# Interface positions of a nanobody against a phage replisome organizer domain

A phenylalanine on a helix of the target lies beside a loop and a strand, and a leucine from the binder's third loop packs against it. The target is the phage replisome organizer N-terminal domain-containing protein from Phascolarctobacterium, and the binder is a nanobody. The structures and the effects on binding both came from a structure prediction model; they are reasonable estimates, not measurements.

Target sequence: MKDEKIHLVLHPDFFKQLKVKKMLRLPYGDKYLVIYIKMMLLAGKNDGYLKYDCKQEEFVEYLSLDLDESTNMVAEVLTFLLTNELAETHGKTAYLNGATYIGDNICSKETENKQ

Starting nanobody sequence: QVQLQESGGGLVQAGGSLRLSCAASGSTGPIYLMGWYRQAPGKEREFVAGITRSGVPEYADSVKGRFTISRDNAKNTVYLQMNSLKPEDTAVYYCAVYQIGVSSSSSSNDLLNEYWGQGTQVTVSS

The predicted pose of the binder on its target:
């Protein structure tokens, strides 16, 4: 089974990042941030990638339906991420650079009981 | 294929004003971000201003308060009103536009398509 237990990690300094501050200074920056977090949560199911089996011109529509957000806002947020190095394209996919996830692959013994 | 035509550059005295225009043609879908970059001789190209399809502007700190970006979505045209010009604003100004989820050619499948104009010279004399 896939998609077991993936969790997005937001560090206490998330809002101190310069690109997040830049986003929040924009008109509707709060909405941009909500959409960004939704994108990171969605991408967690695919190792940080947003990908659809669709025509390239349908990508934003499919993504907007999954996020339950307007296509214009989703496209604007994705453009912000790509032009501010918070995301990058790999062909017809978008990879979210700044996201960190916890899942089954975290069961290494690196720091297993150091409390 | 998106083609960009800049206009409005020229020579102006310090303290003067210019208005740049950039018309995009050949688009097969919405243009989500339009903007301006500039490059002075011997320097790297730098961001000046950008504006989203919904009208959300962004400015480099060096031009904030002096430059105003706007766009006309019906004409796919972006404008840069440059006031209180300084000799330091002397550069070639480039229009850039961004699209997501459109085909730019049969051999390309990048989700983000970036298009650039050929540039227009702005010269500010002291």
């Amino acid at each position: 089974m896939k998609d077991e237990k993936i969790h997005l990690v937001l560090h206490p300094d998330f809002f101190k990042q310069l690109k997040v501050k830049k986003m929040l200074r924009l008109p509707y920056g709060d909405k941009y941030l909500v959409i960004y977090i939704k994108m990171m949560l969605l991408a967690g199911k695919n190792d940080g990638y947003l990908k659809y089996d669709c025509k390239q011109e349908e990508f934003v529509e499919y993504l907007s339906l999954d996020l339950d957000e307007s296509t214009n806002m989703v496209a604007e947020v994705l453009t912000f991420l790509l032009t501010n190095e918070l995301a990058e394209t790999h062909g017809k996919t978008a990879y979210l650079n700044g996201a960190t996830y916890i899942g089954d692959n975290i069961c290494s013994k690196e720091t297993e009981n150091k409390q | 294929q998106v083609q960009l035509q800049e206009s409005g550059g020229g020579l102006v005295q310090a303290g003067g004003s210019l208005r740049l225009s950039c018309a995009a043609s050949g688009s097969t879908g919405p243009i989500y971000l339009m903007g301006w970059y500039r490059q002075a001789p011997g320097k790297e190209r730098e961001f000046v201003a950008g504006i989203t399809r919904s009208g959300v502007p962004e400015y480099a700190d060096s031009v904030k308060g002096r430059f105003t970006i706007s766009r006309d979505n019906a004409k796919n045209t972006v404008y840069l009103q440059m006031n209180s010009l300084k000799p330091e604003d002397t550069a070639v100004y480039y229009c850039a536009v961004y699209q997501i989820g459109v085909s730019s050619s049969s051999s390309s499948n990048d989700l983000l398509n970036e298009y650039w104009g050929q540039g227009t010279q702005v010269t500010v004399s002291s």

Residues are numbered sequentially along each chain, not by an antibody scheme. Each variant was compared with the parent sequence, the best design at that point. A variant predicted to be beneficial became the new parent sequence; otherwise the parent sequence was kept.

In the starting design, L111 of CDR3 reached the target's F59, while other CDR3 residues and CDR1 lay along the helix containing L78, T79, L82 and T83. CDR2 sat near E76 and the loop formed by L26 and P27.

## The F59 contact and the L26–P27 loop

The first variant carried L111->F in CDR3. This mutation is predicted to be strongly deleterious. In the parent sequence, L111 packed on the target's F59, K92 and T93, and its backbone hydrogen-bonded with the backbone of G91. With phenylalanine, the model gave no reliable placement, so there were no new contacts to compare. The larger, rigid ring probably did not fit the space that leucine had filled.

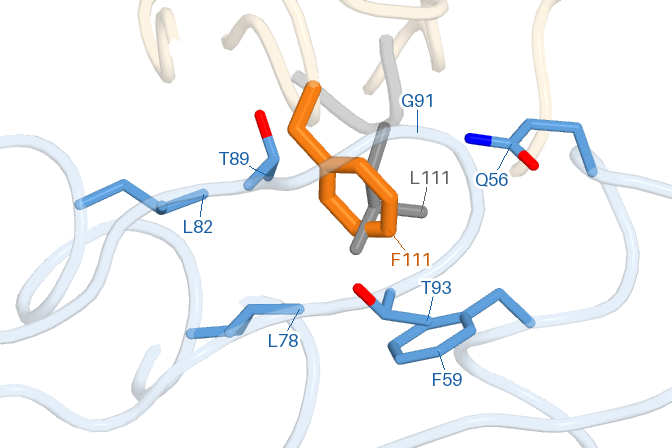
Close-up of L111->F, with the old side chain in gray, the new one in orange and target residues including F59, G91 and T93 in blue. Dashes in these pictures mark polar contacts in a single prediction; only those that persist from model to model count as bonds in the text.

The next variant placed V56->I in CDR2. The change is predicted to be neutral. V56 had packed on the target's L26 and P27; I56 kept both contacts and added Y28, while the binder's S103 gained a hydrogen bond to E57. Isoleucine is only slightly larger than valine and equally nonpolar, which may be why the site accepted it. The extra contacts brought no predicted gain here.

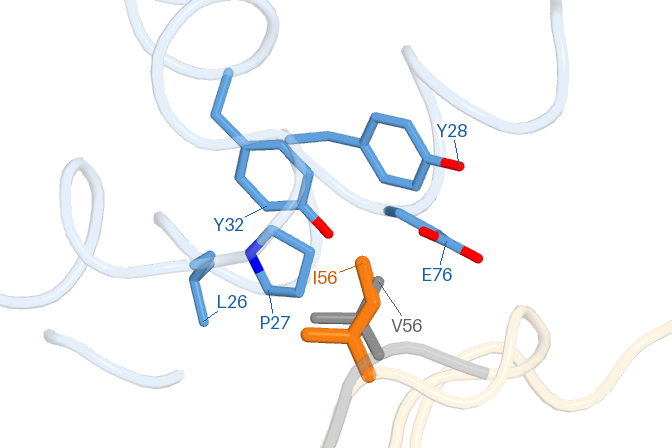
Close-up of V56->I, with target residues L26, P27, Y28, Y32 and E76 drawn.

N113->Y, near the end of CDR3, followed. It is expected to hurt binding badly. N113 had only a marginal contact with the target's Q56, so little was lost directly. The variant nevertheless had no dependable pose, perhaps because a bulky aromatic ring was forced into a place that had held a small polar side chain.

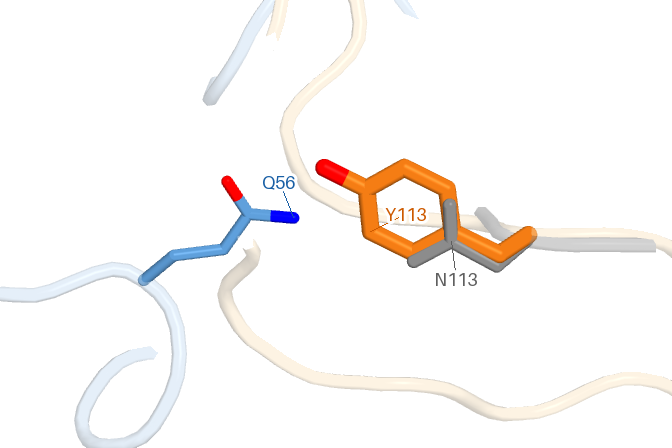
Close-up of N113->Y, laid onto the pose of the earlier design, with target residue Q56 drawn.

## CDR1 and the bend of CDR3

In CDR1, Y32->L was tested. The mutation is predicted to be deleterious. Both Y32 and L32 packed on the target's A75, and the binder's I100 even gained a contact with L82. The listed contacts therefore do not explain the loss. One possibility is that the aromatic ring or the hydroxyl group of tyrosine contributed something that leucine could not.

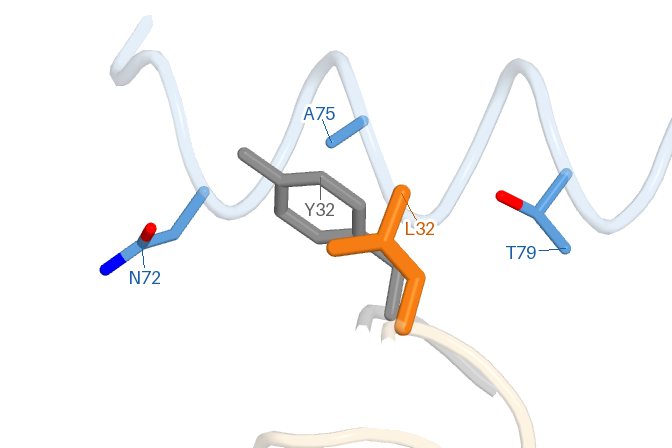
Close-up of Y32->L, with target residues N72, A75 and T79 drawn.

G101->Y was then introduced in CDR3. Its predicted effect is strongly deleterious. G101 had made only slight contact with the target's Q56 and E57, and the tyrosine variant could not be placed with confidence. Glycine has no side chain, so the likely problem was the sheer bulk added at this point of the loop.

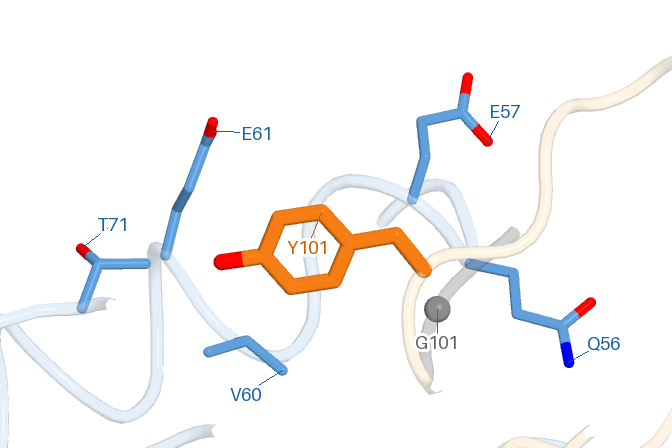
Close-up of G101->Y, with target residues including Q56, E57 and V60 drawn.

Position 111 was revisited with L111->M. This variant, too, is predicted to be strongly deleterious. The parent leucine still packed on F59, K92 and T93 and paired through its backbone with G91, but no trustworthy arrangement emerged for methionine. Methionine is nonpolar, like leucine, so greasiness alone appeared insufficient; the compact, branched shape of leucine probably mattered as well.

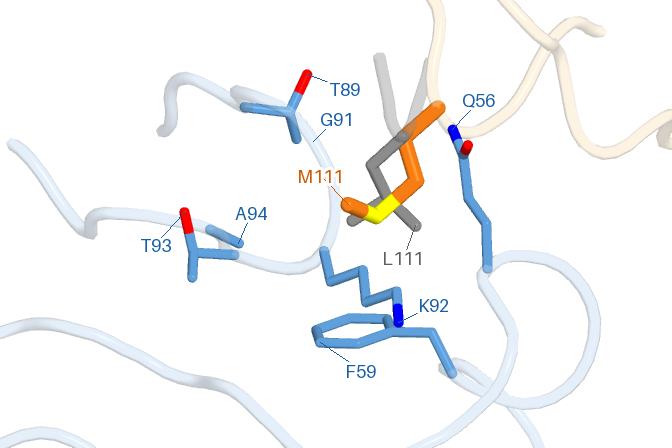
Close-up of L111->M, with target residues including F59, G91, K92 and T93 drawn.

The following variant, L33->Y, returned to CDR1. It is expected to hurt binding. L33 had packed on the target's T79 and T83, whereas Y33 retained only a slight contact with T79. The neighboring binder residue Y32 picked up packing on N72, which evidently did not compensate in the prediction. The bulkier, more polar tyrosine probably suited this spot less well than leucine.

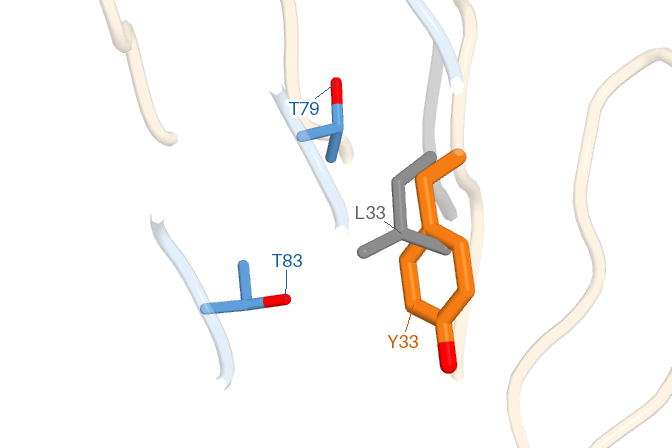
Close-up of L33->Y, with target residues T79 and T83 drawn.

## The helix face and the E76 region

At position 100 of CDR3, isoleucine was replaced in I100->L. The substitution is predicted to be neutral. I100 had packed on the target's L78 and T79; L100 kept L78, gave up T79 and added V60 and A75. Elsewhere, the binder's E58 stopped packing on K22. Leucine and isoleucine are isomers of similar size and greasiness, which plausibly let one stand in for the other.

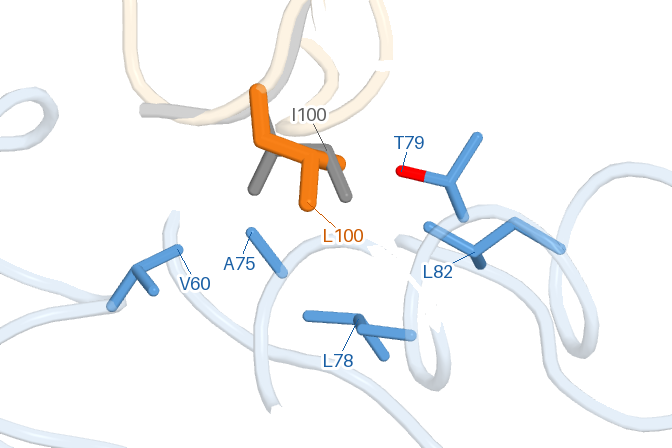
Close-up of I100->L, with target residues V60, A75, L78, T79 and L82 drawn.

CDR2 then received R53->D. The mutation is predicted to make no real difference. R53 had formed a hydrogen bond to the target's N72. D53 lost it and placed a negative charge close to the negative charge of E76, an arrangement that would normally be unfavorable. The contacts do not account for the unchanged prediction, though it suggests that arginine's hydrogen bond contributed little.

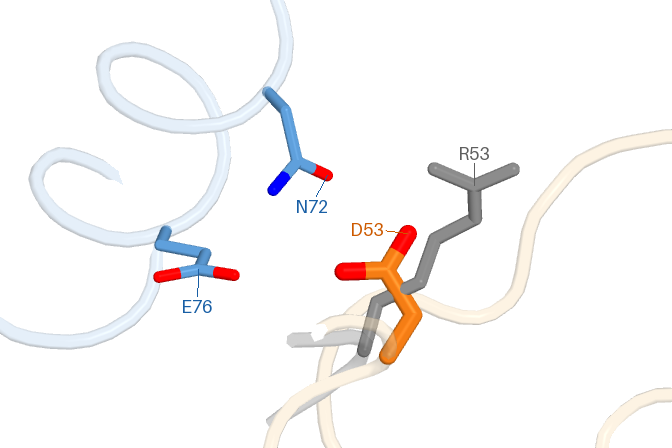
Close-up of R53->D, with target residues N72 and E76 drawn.

One position earlier in CDR2, the next variant carried T52->M. It is predicted to be beneficial, and M52 entered the parent sequence. T52 had packed on the target's E76 alone, while M52 packed on both E76 and F80. The longer, nonpolar methionine probably improved the interface by reaching the aromatic F80, which the short threonine had not contacted.

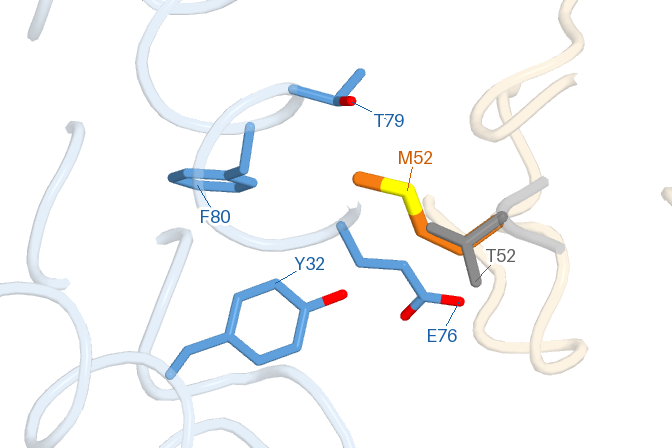
Close-up of T52->M, with target residues Y32, E76, T79 and F80 drawn.

## CDR3 against the helices

With M52 in place, I100->E was examined. This mutation is predicted to be strongly deleterious. I100 had packed on the target's L78 and T79, but with glutamate the model found no convincing pose. A negatively charged side chain is poorly suited to a largely nonpolar surface, in contrast to the leucine tolerated earlier at the same position.

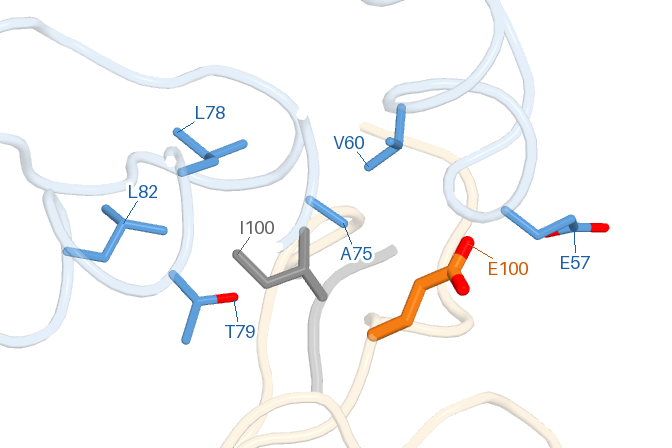
Close-up of I100->E, laid onto the pose of the earlier design, with target residues including V60, L78, T79 and L82 drawn.

R53->Y came next in CDR2. Its effect is predicted to be neutral. In this parent sequence, R53 made only light contact with the target's N72 and E76. Y53 packed on N72, and its backbone formed a hydrogen bond to E76. Those added contacts carried no predicted benefit. Together with the aspartate result, this suggests that position 53 was permissive.

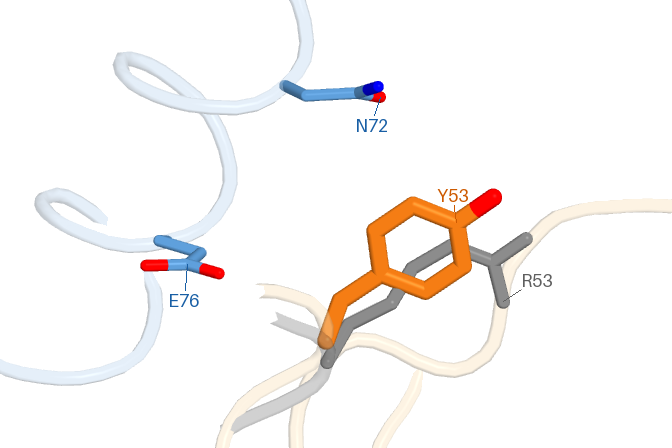
Close-up of R53->Y, with target residues N72 and E76 drawn.

The CDR3 glycine was changed again, this time in G101->I. The variant is expected to hurt binding severely. I101 touched the target's E57 only lightly, and two backbone interactions disappeared nearby: the hydrogen bond from V102 to Q56 and the pairing of L111 with G91. As with tyrosine, a side chain at this position probably disturbed the loop, here with visible loss of its backbone contacts.

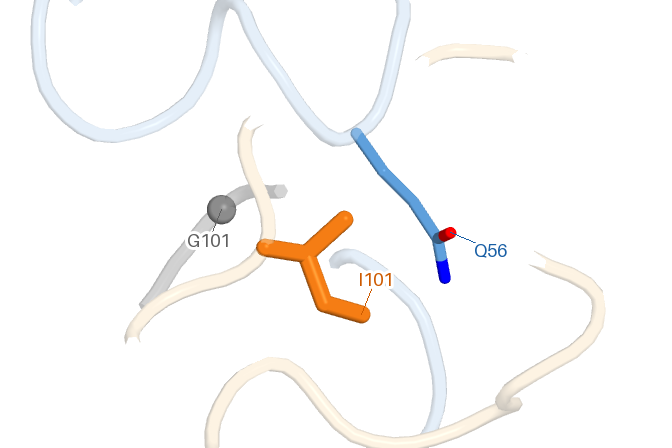
Close-up of G101->I, with target residue Q56 drawn.

Two residues further along CDR3, S103->N was tried. It is predicted to be neutral. S103 had packed on the target's E57, whereas N103 made only a faint contact with it. Both side chains are small and polar, so the exchange was chemically mild, and the weakened contact appeared to matter little.

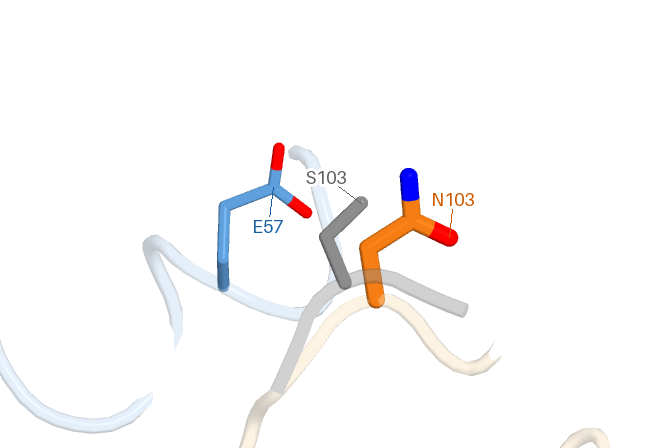
Close-up of S103->N, with target residue E57 drawn.

A third replacement at position 111, L111->Q, followed. The mutation is predicted to be strongly deleterious. In the current parent sequence, L111 packed on the target's F59 and T89 and kept its backbone pairing with G91. No firm pose was obtained for glutamine. Its polar end would be a poor partner for F59, and the site had already failed to accept phenylalanine or methionine in the predictions.

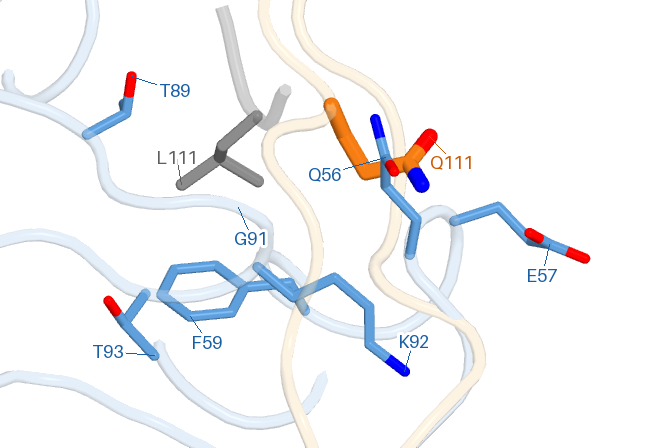
Close-up of L111->Q, laid onto the pose of the earlier design, with target residues including F59, T89 and G91 drawn.

## The CDR2 edge

Position 52 was varied once more with M52->L. This change is predicted to be deleterious. M52 had packed on the target's E76 and F80. L52 lost F80 altogether and only grazed Y32 and E76. Leucine is nonpolar too, but shorter, so it probably lacked the reach that let methionine contact F80.

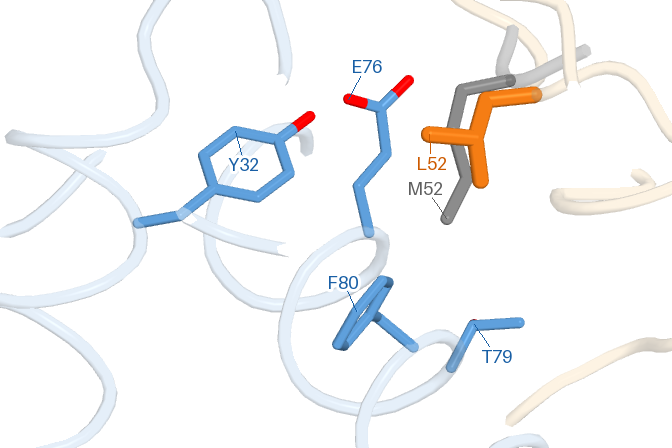
Close-up of M52->L, with target residues Y32, E76, T79 and F80 drawn.

At the outer part of CDR2, the next variant carried E58->N. The mutation is predicted to be beneficial, and N58 joined M52 in the parent sequence. E58 had packed on the target's K22 and formed a salt bridge with it. N58 gave up that charge pairing, packed on L26 instead, and was accompanied by a new hydrogen bond between the binder's S103 and E57. Losing a salt bridge would not by itself suggest a gain; the new contacts may have outweighed it, but the reason remains uncertain.

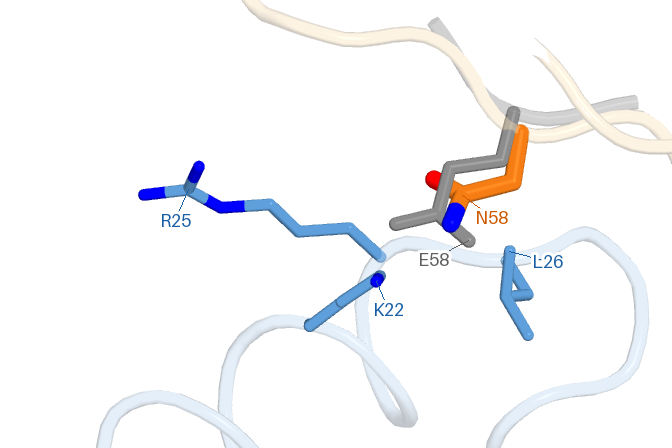
Close-up of E58->N, with target residues K22, R25 and L26 drawn.

V56->I was then repeated, now alongside M52 and N58. In this setting it is predicted to be beneficial, and I56 was carried forward. V56 had packed on the target's L26 and P27; I56 covered these as well as Y28 and Y32, and the backbone of the binder's R53 gained a hydrogen bond to E76. The slightly larger nonpolar side chain probably filled the site better. The same mutation had been neutral in the starting design, so its value seemed to depend on the surrounding sequence, although the separate roles of M52 and N58 were not tested.

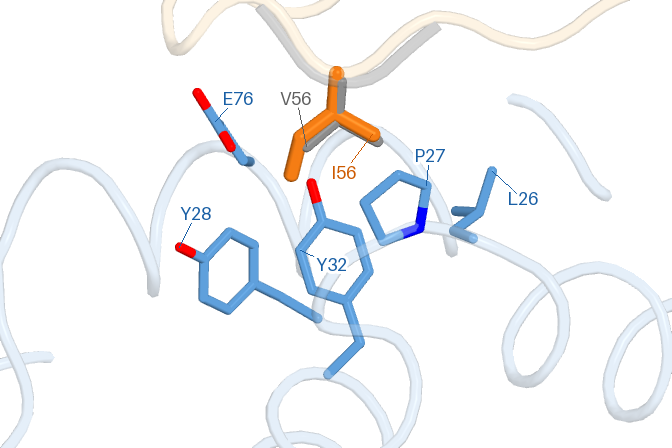
Close-up of V56->I in the later parent sequence, with target residues L26, P27, Y28, Y32 and E76 drawn.

The best design therefore combined T52->M, E58->N and V56->I, and is predicted to bind far better than the starting nanobody.

Final nanobody sequence: QVQLQESGGGLVQAGGSLRLSCAASGSTGPIYLMGWYRQAPGKEREFVAGIMRSGIPNYADSVKGRFTISRDNAKNTVYLQMNSLKPEDTAVYYCAVYQIGVSSSSSSNDLLNEYWGQGTQVTVSS

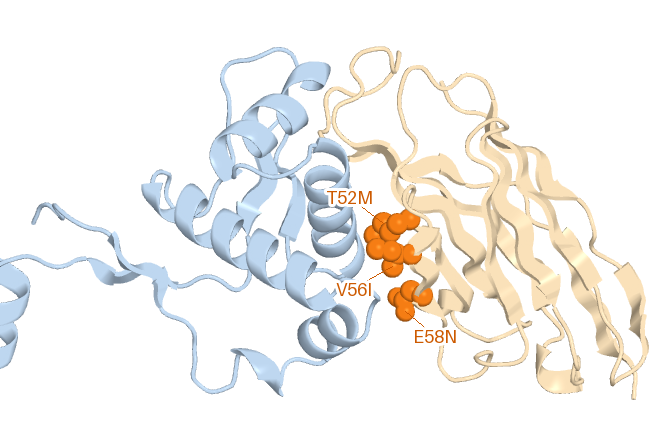
The whole final complex, with the target in pale blue, the binder in pale orange and the side chains that differ from the start as orange spheres.

## What this target wants from a binder

The predictions favor a compact nonpolar contact at F59, supplied by leucine at binder position 111. Phenylalanine, methionine and glutamine were all strongly deleterious there, so both size and polarity should be kept close to leucine's. Position 101 favors glycine; tyrosine and isoleucine both failed badly, which argues against adding bulk at that point. Tyrosine at position 113 should also be avoided.

Along the helix bearing L78 and T79, position 100 favors a branched nonpolar residue. Isoleucine and leucine were equivalent, whereas glutamate was strongly unfavorable. In CDR1, leucine was preferred to tyrosine at position 33, and tyrosine to leucine at position 32, although the contacts leave the second preference unexplained.

In CDR2, position 52 favors a long, nonpolar side chain that can reach F80: methionine was predicted to be better than both threonine, which it replaced, and leucine, which was tried in its place. Near L26 and P27, position 56 favors a nonpolar residue, with isoleucine at least as good as valine and better once M52 and N58 were present. Asparagine was preferred to glutamate at position 58, so a salt bridge to K22 need not be preserved at all costs.

Positions 53 and 103 were tolerant of the changes tried and offer room for variation. Other residues in the modelled interface, including S54 near E76, Y98 near T83, D110 near Q56 and L112 near L82, were never varied, so their importance remains an open question.